Substitutions in a nanobody modelled against a DUF2767 family protein

A helical tryptophan stood out in the modelled binding site on the target, a DUF2767 family protein from Enterobacterales. Every gain, loss or lack of change described here was a computed estimate, as was every structure, and nothing was measured.

Target sequence: MTRPGYGCILGGNCTEATMVDQGSDPIYDEACRIVGQSCLMLAQNGDEISRAQVAYQLKRIHWQIMEKTGESNLAIKLAIEQLEDGLEE

Starting nanobody sequence: QVQLQESGGGLVQAGGSLRLSCAAAGRTSRIKSYGWFRQAPGKEREFVGTMLWDGGFTYYADSVKGRFIISRDNAKNTVYLQMNSLKPEDTAVYYCAASRSSTAGYDDFDYWGQGTQVTVSS

Residues are numbered sequentially along each chain, without an antibody numbering scheme. The tryptophan, target W63, was initially surrounded by binder F47 in the framework, T50, F57 and Y59 in CDR2, and Y106 and F109 in CDR3. Below, substituted residues belong to the binder and their contact partners to the target. Each candidate was built on and compared with the working design, the best so far.

The first candidate, F57Y/Y106L, altered two aromatics. F57 had packed against target Y56, K59, R60 and W63, while Y106 had contacted W63, M66 and G70 and hydrogen-bonded to the backbone of M66 and E67. It was predicted to bind more weakly. No reliable placement emerged, leaving neither substitution individually to blame.

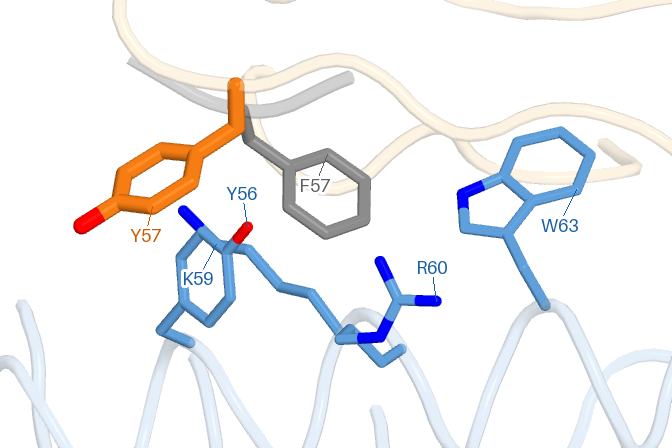
F57Y, overlaid on the earlier pose beside Y56, K59, R60 and W63, with the old side chain gray, the new one orange and target residues blue. Throughout, dashed lines are the polar contacts of just the one model drawn; the text follows the consensus of the predictions, so the two can differ.

L52E/G105S/Y106F again changed Y106, along with L52 in CDR2, which had grazed target K59, and G105 in CDR3, which had grazed W63, M66 and S72. This candidate was predicted to bind more tightly and became the working design. E52 formed a salt bridge with K59, despite lying near the like-charged E84. F106 kept the ring contacts without the hydrogen bonds, S105 made only light contact, and the backbone of binder A104 bonded to H62. The new charge pair plausibly helped, although it was not tested alone.

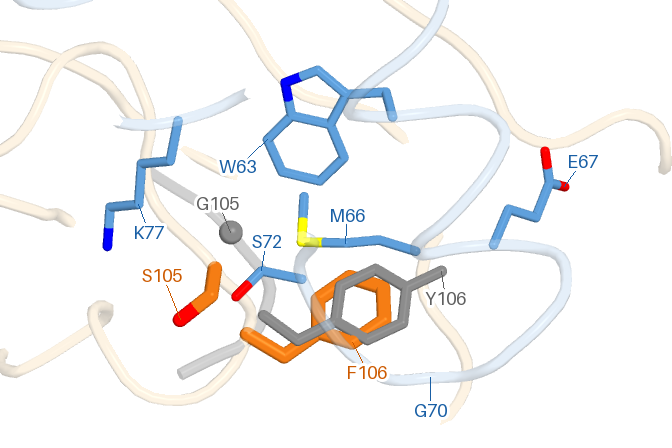
Y106F and G105S with target W63, M66, E67, G70, S72 and K77.

In T50A/Y59F, the threonine had rested on target W63, and the tyrosine had packed against R60, W63 and Q64 while hydrogen-bonding to E67. Weaker binding was predicted. A50 still reached W63, but F59 lost both R60 and the bond to E67, suggesting that the tyrosine hydroxyl mattered.

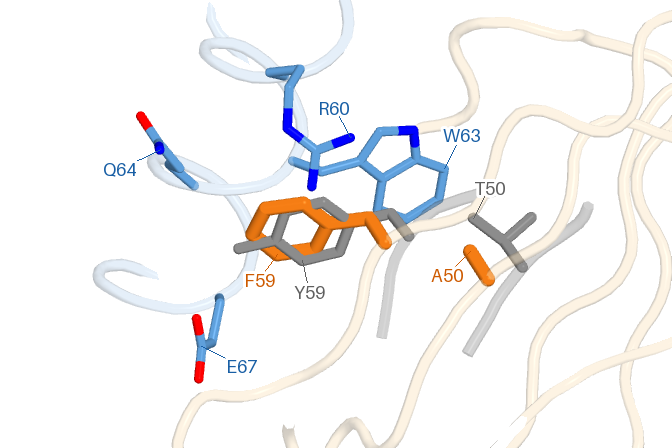
Y59F and T50A with target R60, W63, Q64 and E67.

T103W/S105E/F106Y changed CDR3, where T103 had contacted target I80, S105 had brushed H62, M66, S72 and K77, and F106 had covered W63, M66 and G70. The set was predicted to be damaging. W103 reached K59, K77 and I80, and E105 bonded to S72 and paired with K77. However, Y106 lost G70, and the A104 bond to H62 and binder D108's salt bridge with K77 disappeared. The larger side chains may have displaced more useful interactions than they supplied.

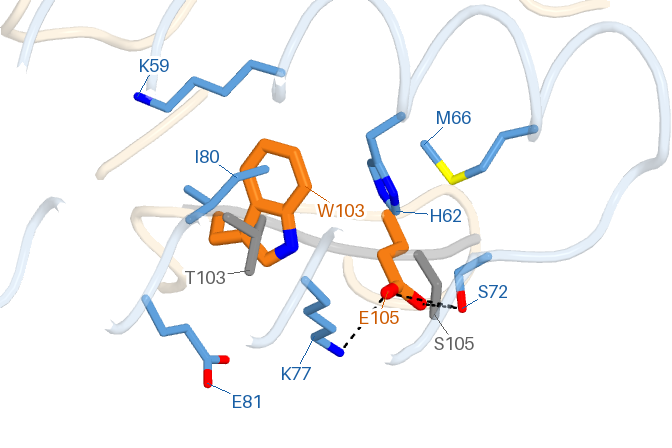
T103W and S105E with target K59, H62, M66, S72, K77, I80 and E81.

F106P/F109V removed two CDR3 rings that had both lain against target W63. The candidate was predicted to bind more weakly. Its pose shifted, P106 only skimmed M66, V109 made no lasting contact, and the bond to H62 was lost. The smaller residues probably left the tryptophan poorly covered.

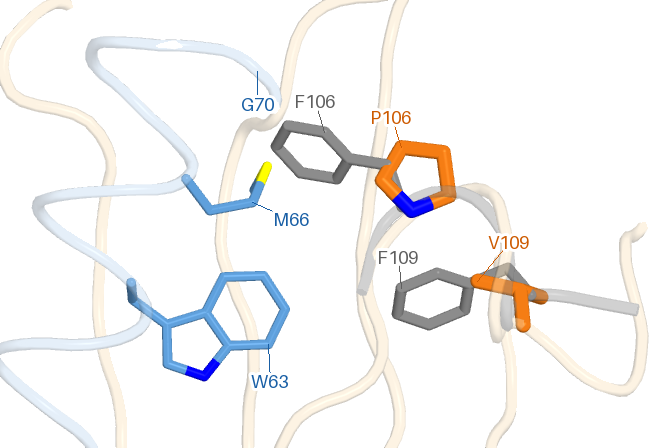
F106P and F109V with target W63, M66 and G70.

E52L/T103G/F106R replaced the partners of target K59, of I80, and of W63, M66 and G70, respectively. It was predicted to be severely damaging. The complex could not be modelled with confidence, although giving up a salt bridge and nonpolar packing together offered a plausible explanation.

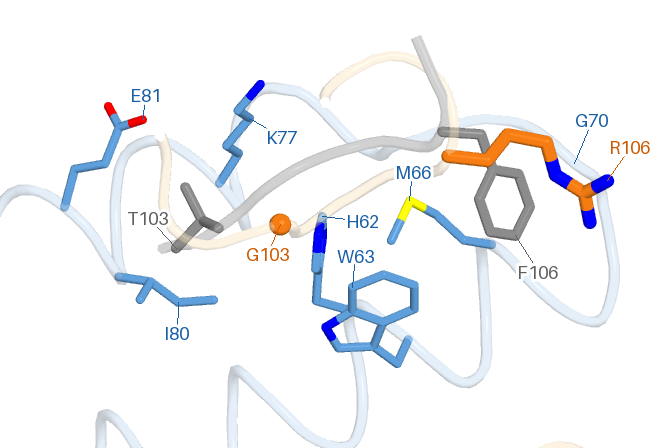
T103G and F106R, overlaid on the earlier pose near target H62, W63, M66, G70, K77, I80 and E81.

S101G/F109V combined a CDR3 serine lacking stable contacts with the phenylalanine beside target W63. Much weaker binding was predicted, and no dependable pose was found. Glycine may have loosened the loop while valine withdrew packing from the tryptophan.

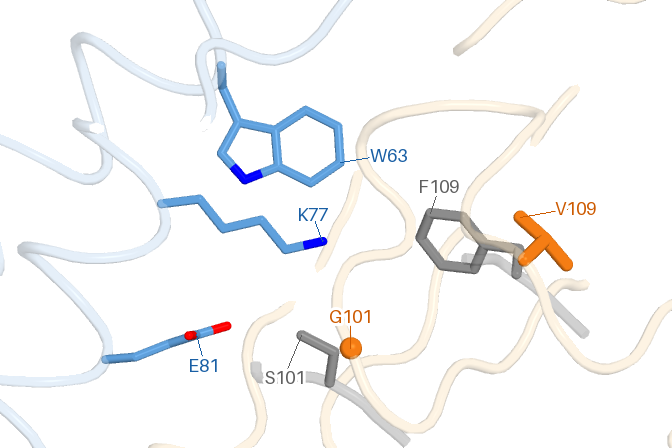
F109V and S101G, overlaid on the earlier pose near target W63, K77 and E81.

In S29R/Y59L/S105D, S29 in CDR1 had made no lasting contact, Y59 had bonded to target E67, and S105 had touched the site only lightly. The combination was predicted to be highly damaging. Its placement was uncertain, but leucine could supply neither the ring nor the hydroxyl of tyrosine.

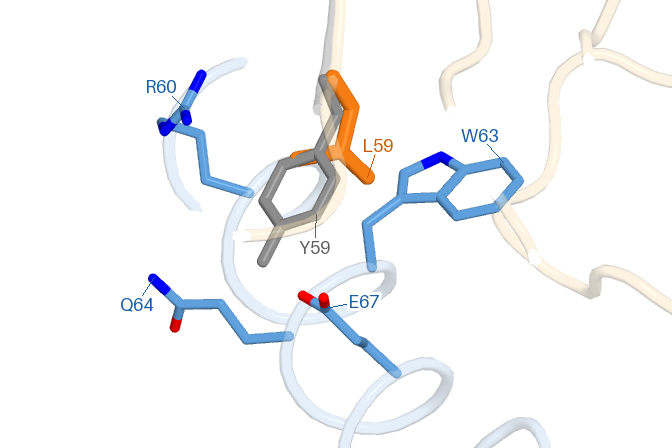
Y59L, overlaid on the earlier pose beside target R60, W63, Q64 and E67.

F57V/T58Q/F109Y altered both phenylalanines, F57 and F109, that flanked target W63, plus a CDR2 threonine that had grazed R60. This candidate was predicted to bind far more weakly. Q58 made a backbone hydrogen bond with R60 and Y109 retained W63, whereas V57 kept only Y56, K59 and R60. Valine's failure to reach the tryptophan was a likely contributor.

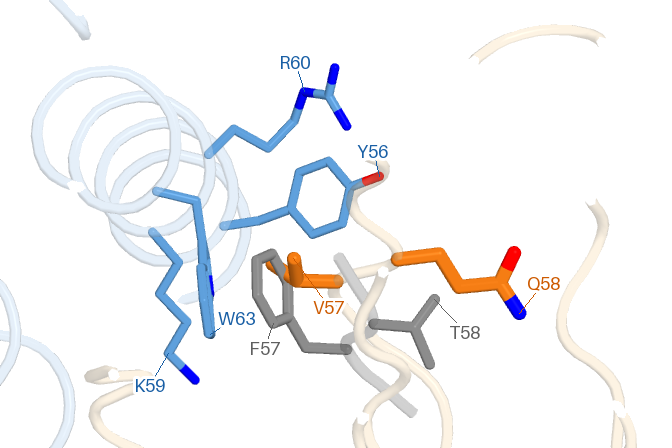
F57V and T58Q with target Y56, K59, R60 and W63.

S33T/D110V changed positions in CDR1 and CDR3 that had no persistent contact with the target. The pair was predicted to be advantageous and was carried forward. Neither new residue made a stable contact either, so direct interactions did not explain the gain.

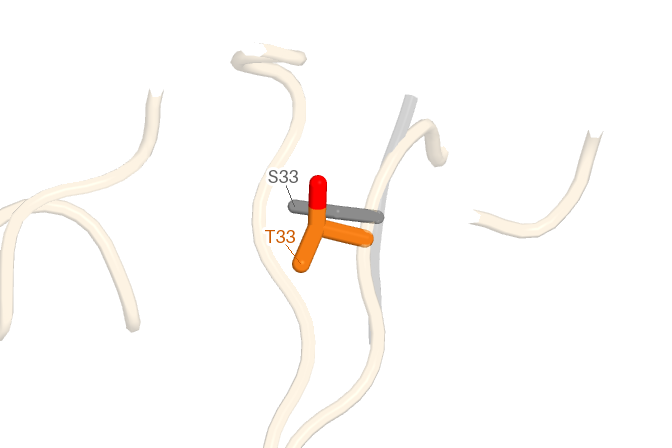
S33T, with no target residue close enough to be drawn.

Y59H/T103D/F109R replaced the tyrosine bonded to target E67, a threonine that now packed on I80 and E81 and bonded to E81, and the ring beside W63. The prediction was for much weaker binding, without a trustworthy pose. Aspartate may have been repelled by E81, and arginine may have packed poorly in place of phenylalanine.

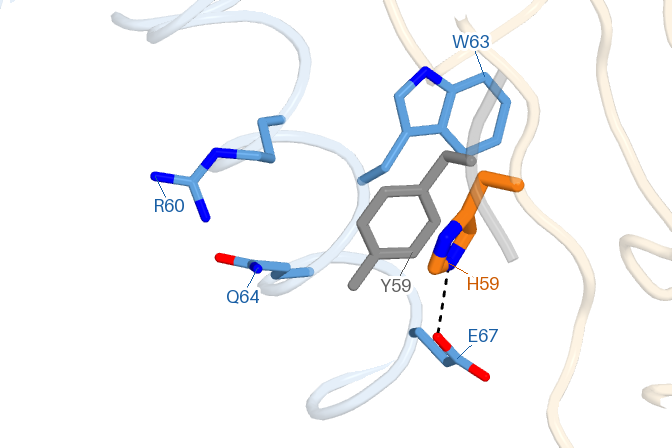
Y59H with target R60, W63, Q64 and E67.

T103V/A104P changed the same threonine and the neighbouring alanine, whose backbone had bonded to target H62. Tighter binding was predicted, and this became the working design. V103 gave up the hydrogen bond but packed against K77, I80 and E81. P104 kept the H62 bond and gained contact with W63, which F106 relinquished. Valine probably suited the nonpolar parts of these side chains, and proline may have stiffened the loop, but their effects were not separated.

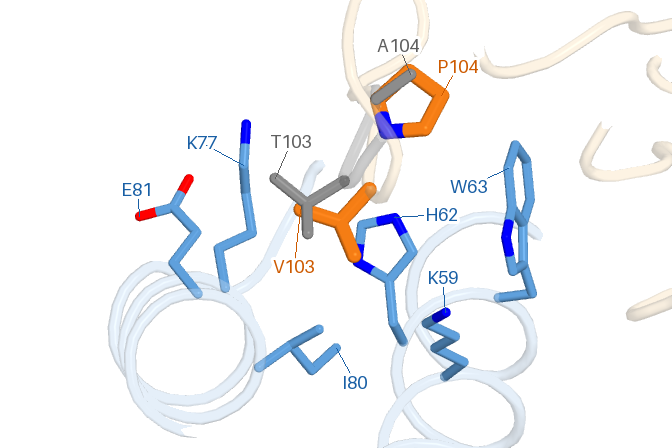
T103V and A104P with target K59, H62, W63, K77, I80 and E81.

Y59K/V103Y exchanged the binder's partner for target E67 and the valine lying against K77, I80 and E81. It was predicted to be very damaging. No convincing arrangement was obtained. Lysine's charge, though complementary to E67, may have been unwelcome near R60, and tyrosine may have crowded position 103.

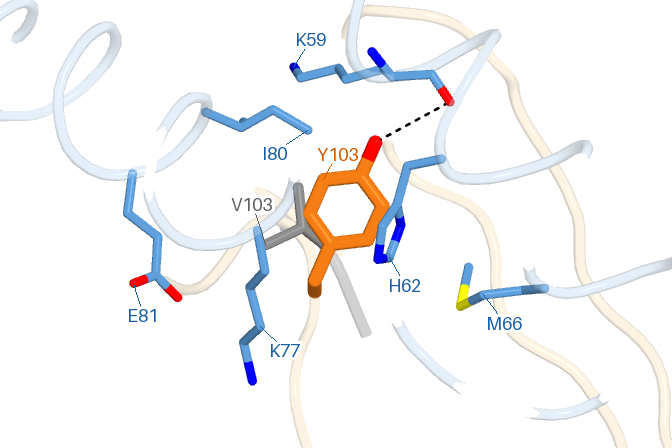
V103Y with target K59, H62, M66, K77, I80 and E81.

In S102Y/S105I/F106G, S102 in CDR3 had hydrogen-bonded to target E84, S105 had brushed M66, S72 and K77, and F106 had covered M66 and G70. The candidate was predicted to bind more weakly. Y102 packed on E84 without the bond, I105 met S72, L74 and K77, and G106 had no lasting contact. Binder F47 and A61 reached E67 and S101 bonded to K77, but these additions apparently did not offset the losses.

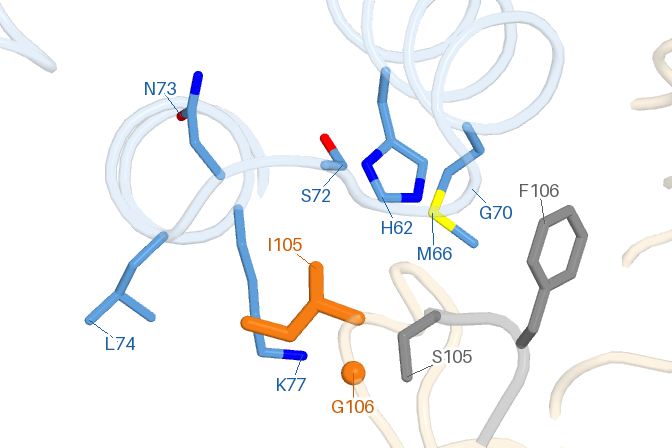
S105I and F106G with target H62, M66, G70, S72, N73, L74 and K77.

E52L/V103T/F106Y restored three starting residues at positions that contacted target K59, the K77/I80/E81 patch, and M66 and G70. The reversal was predicted to be damaging. L52 touched K59 without a salt bridge, T103 gained a backbone bond with K77 but lost E81, and Y106 packed on W63, M66 and G70. This was consistent with a useful charge pair at 52, without isolating it.

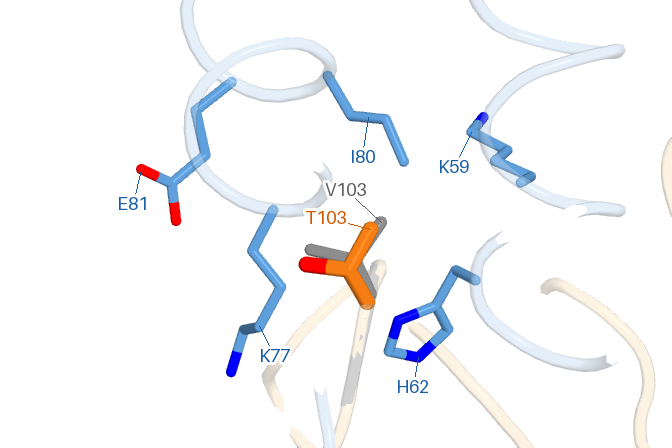
V103T with target K59, H62, K77, I80 and E81.

Y59F/P104R removed the hydroxyl directed at target E67 and the proline that contacted H62 and W63. Far weaker binding was predicted, and the pose was unresolved. A long, charged arginine may have fitted badly where small residues had served.

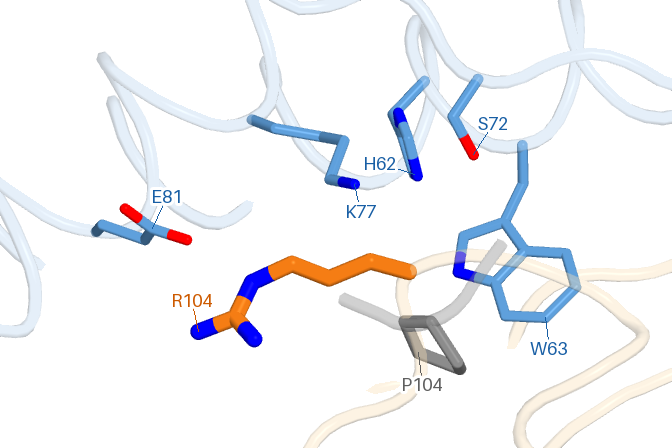
P104R with target H62, W63, S72, K77 and E81.

Y59I/P104W changed the same two positions, which had both packed on target W63. It was predicted to be strongly damaging, again with no credible pose. Isoleucine could not have provided the side-chain bond to E67, and tryptophan was possibly too bulky at 104.

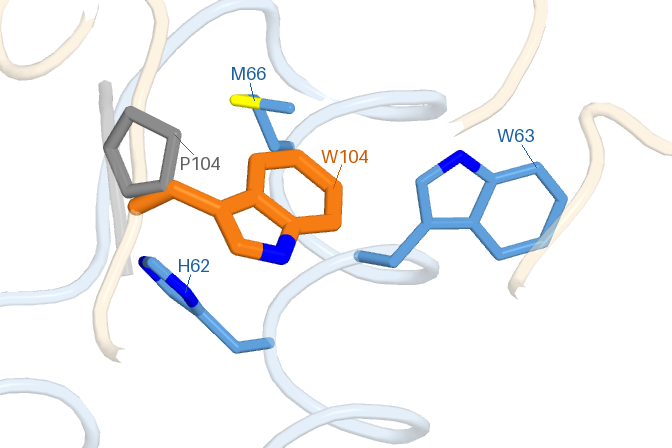
P104W with target H62, W63 and M66.

In F57W/F106V/D108Q, F57 had spanned target Y56, K59, R60 and W63, F106 had covered M66 and G70, and D108 in CDR3 had paired with K77. The candidate was predicted to bind much more weakly. W57 kept all four partners, and binder T33 and F47 gained W63 and E67, respectively. However, V106 held only G70, through packing and a backbone bond, Q108 merely grazed S72 and K77, and E52 stopped packing on K59. Losing the K77 salt bridge and M66 contact probably contributed.

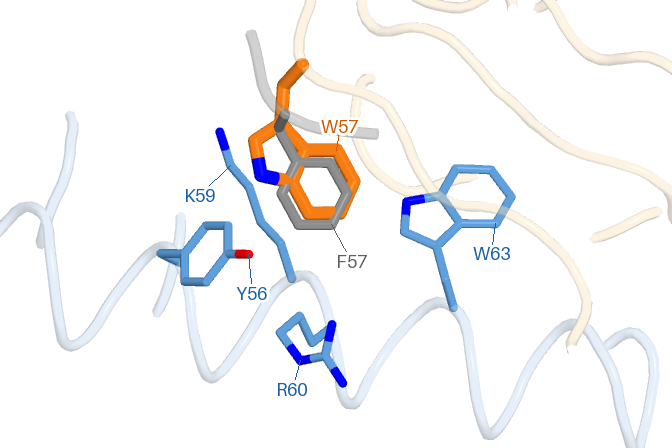
F57W with target Y56, K59, R60 and W63.

T50I/Y59N altered two CDR2 neighbours of target W63, of which Y59 had also engaged R60, Q64 and E67. A large loss of binding was predicted. Both new residues still touched W63, and binder K65 no longer lay near the like-charged R60, but asparagine seemed too short to reach the tyrosine's other partners.

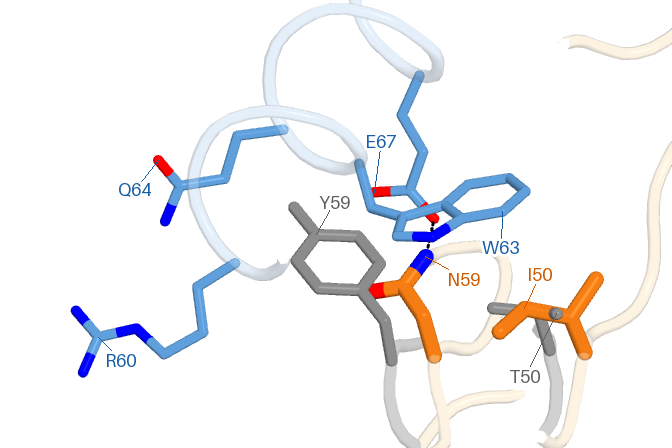
Y59N and T50I with target R60, W63, Q64 and E67.

The best design overall carried S33T/L52E/T103V/A104P/G105S/Y106F/D110V. It was predicted to bind far more tightly than the starting nanobody, with moderate confidence in the modelled interface.

Final sequence: QVQLQESGGGLVQAGGSLRLSCAAAGRTSRIKTYGWFRQAPGKEREFVGTMEWDGGFTYYADSVKGRFIISRDNAKNTVYLQMNSLKPEDTAVYYCAASRSSVPSFDDFVYWGQGTQVTVSS

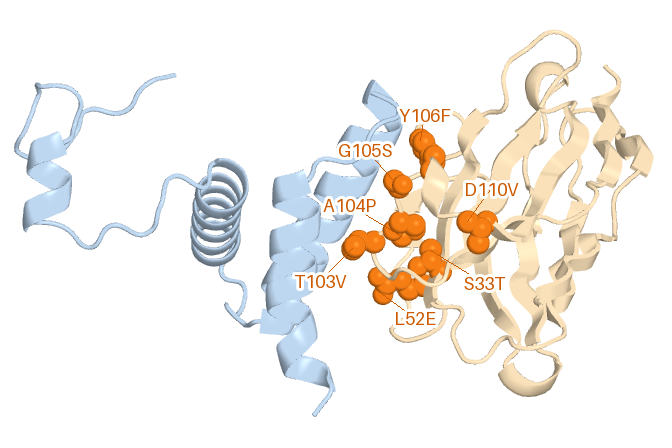
The final complex, with the target pale blue, the binder pale orange and side chains differing from the start shown as orange spheres.

The predictions favored enclosing target W63 with binder aromatics F47, F57, Y59 and F109, supported by T50 and P104. Tyrosine at 59 offered both a ring and a bond to E67, and every candidate replacing it fared worse, though always with other substitutions. Around this core, the favored design placed acidic residues at 52 and 108 opposite target K59 and K77, a small hydroxyl at 102 toward E84, compact nonpolar residues at 103 and 104 by I80 and H62, and phenylalanine at 106 over M66 and G70. The predictions argued against shrinking the interface aromatics, putting bulky or charged side chains at 103 or 104, and trading established salt bridges for additional contacts.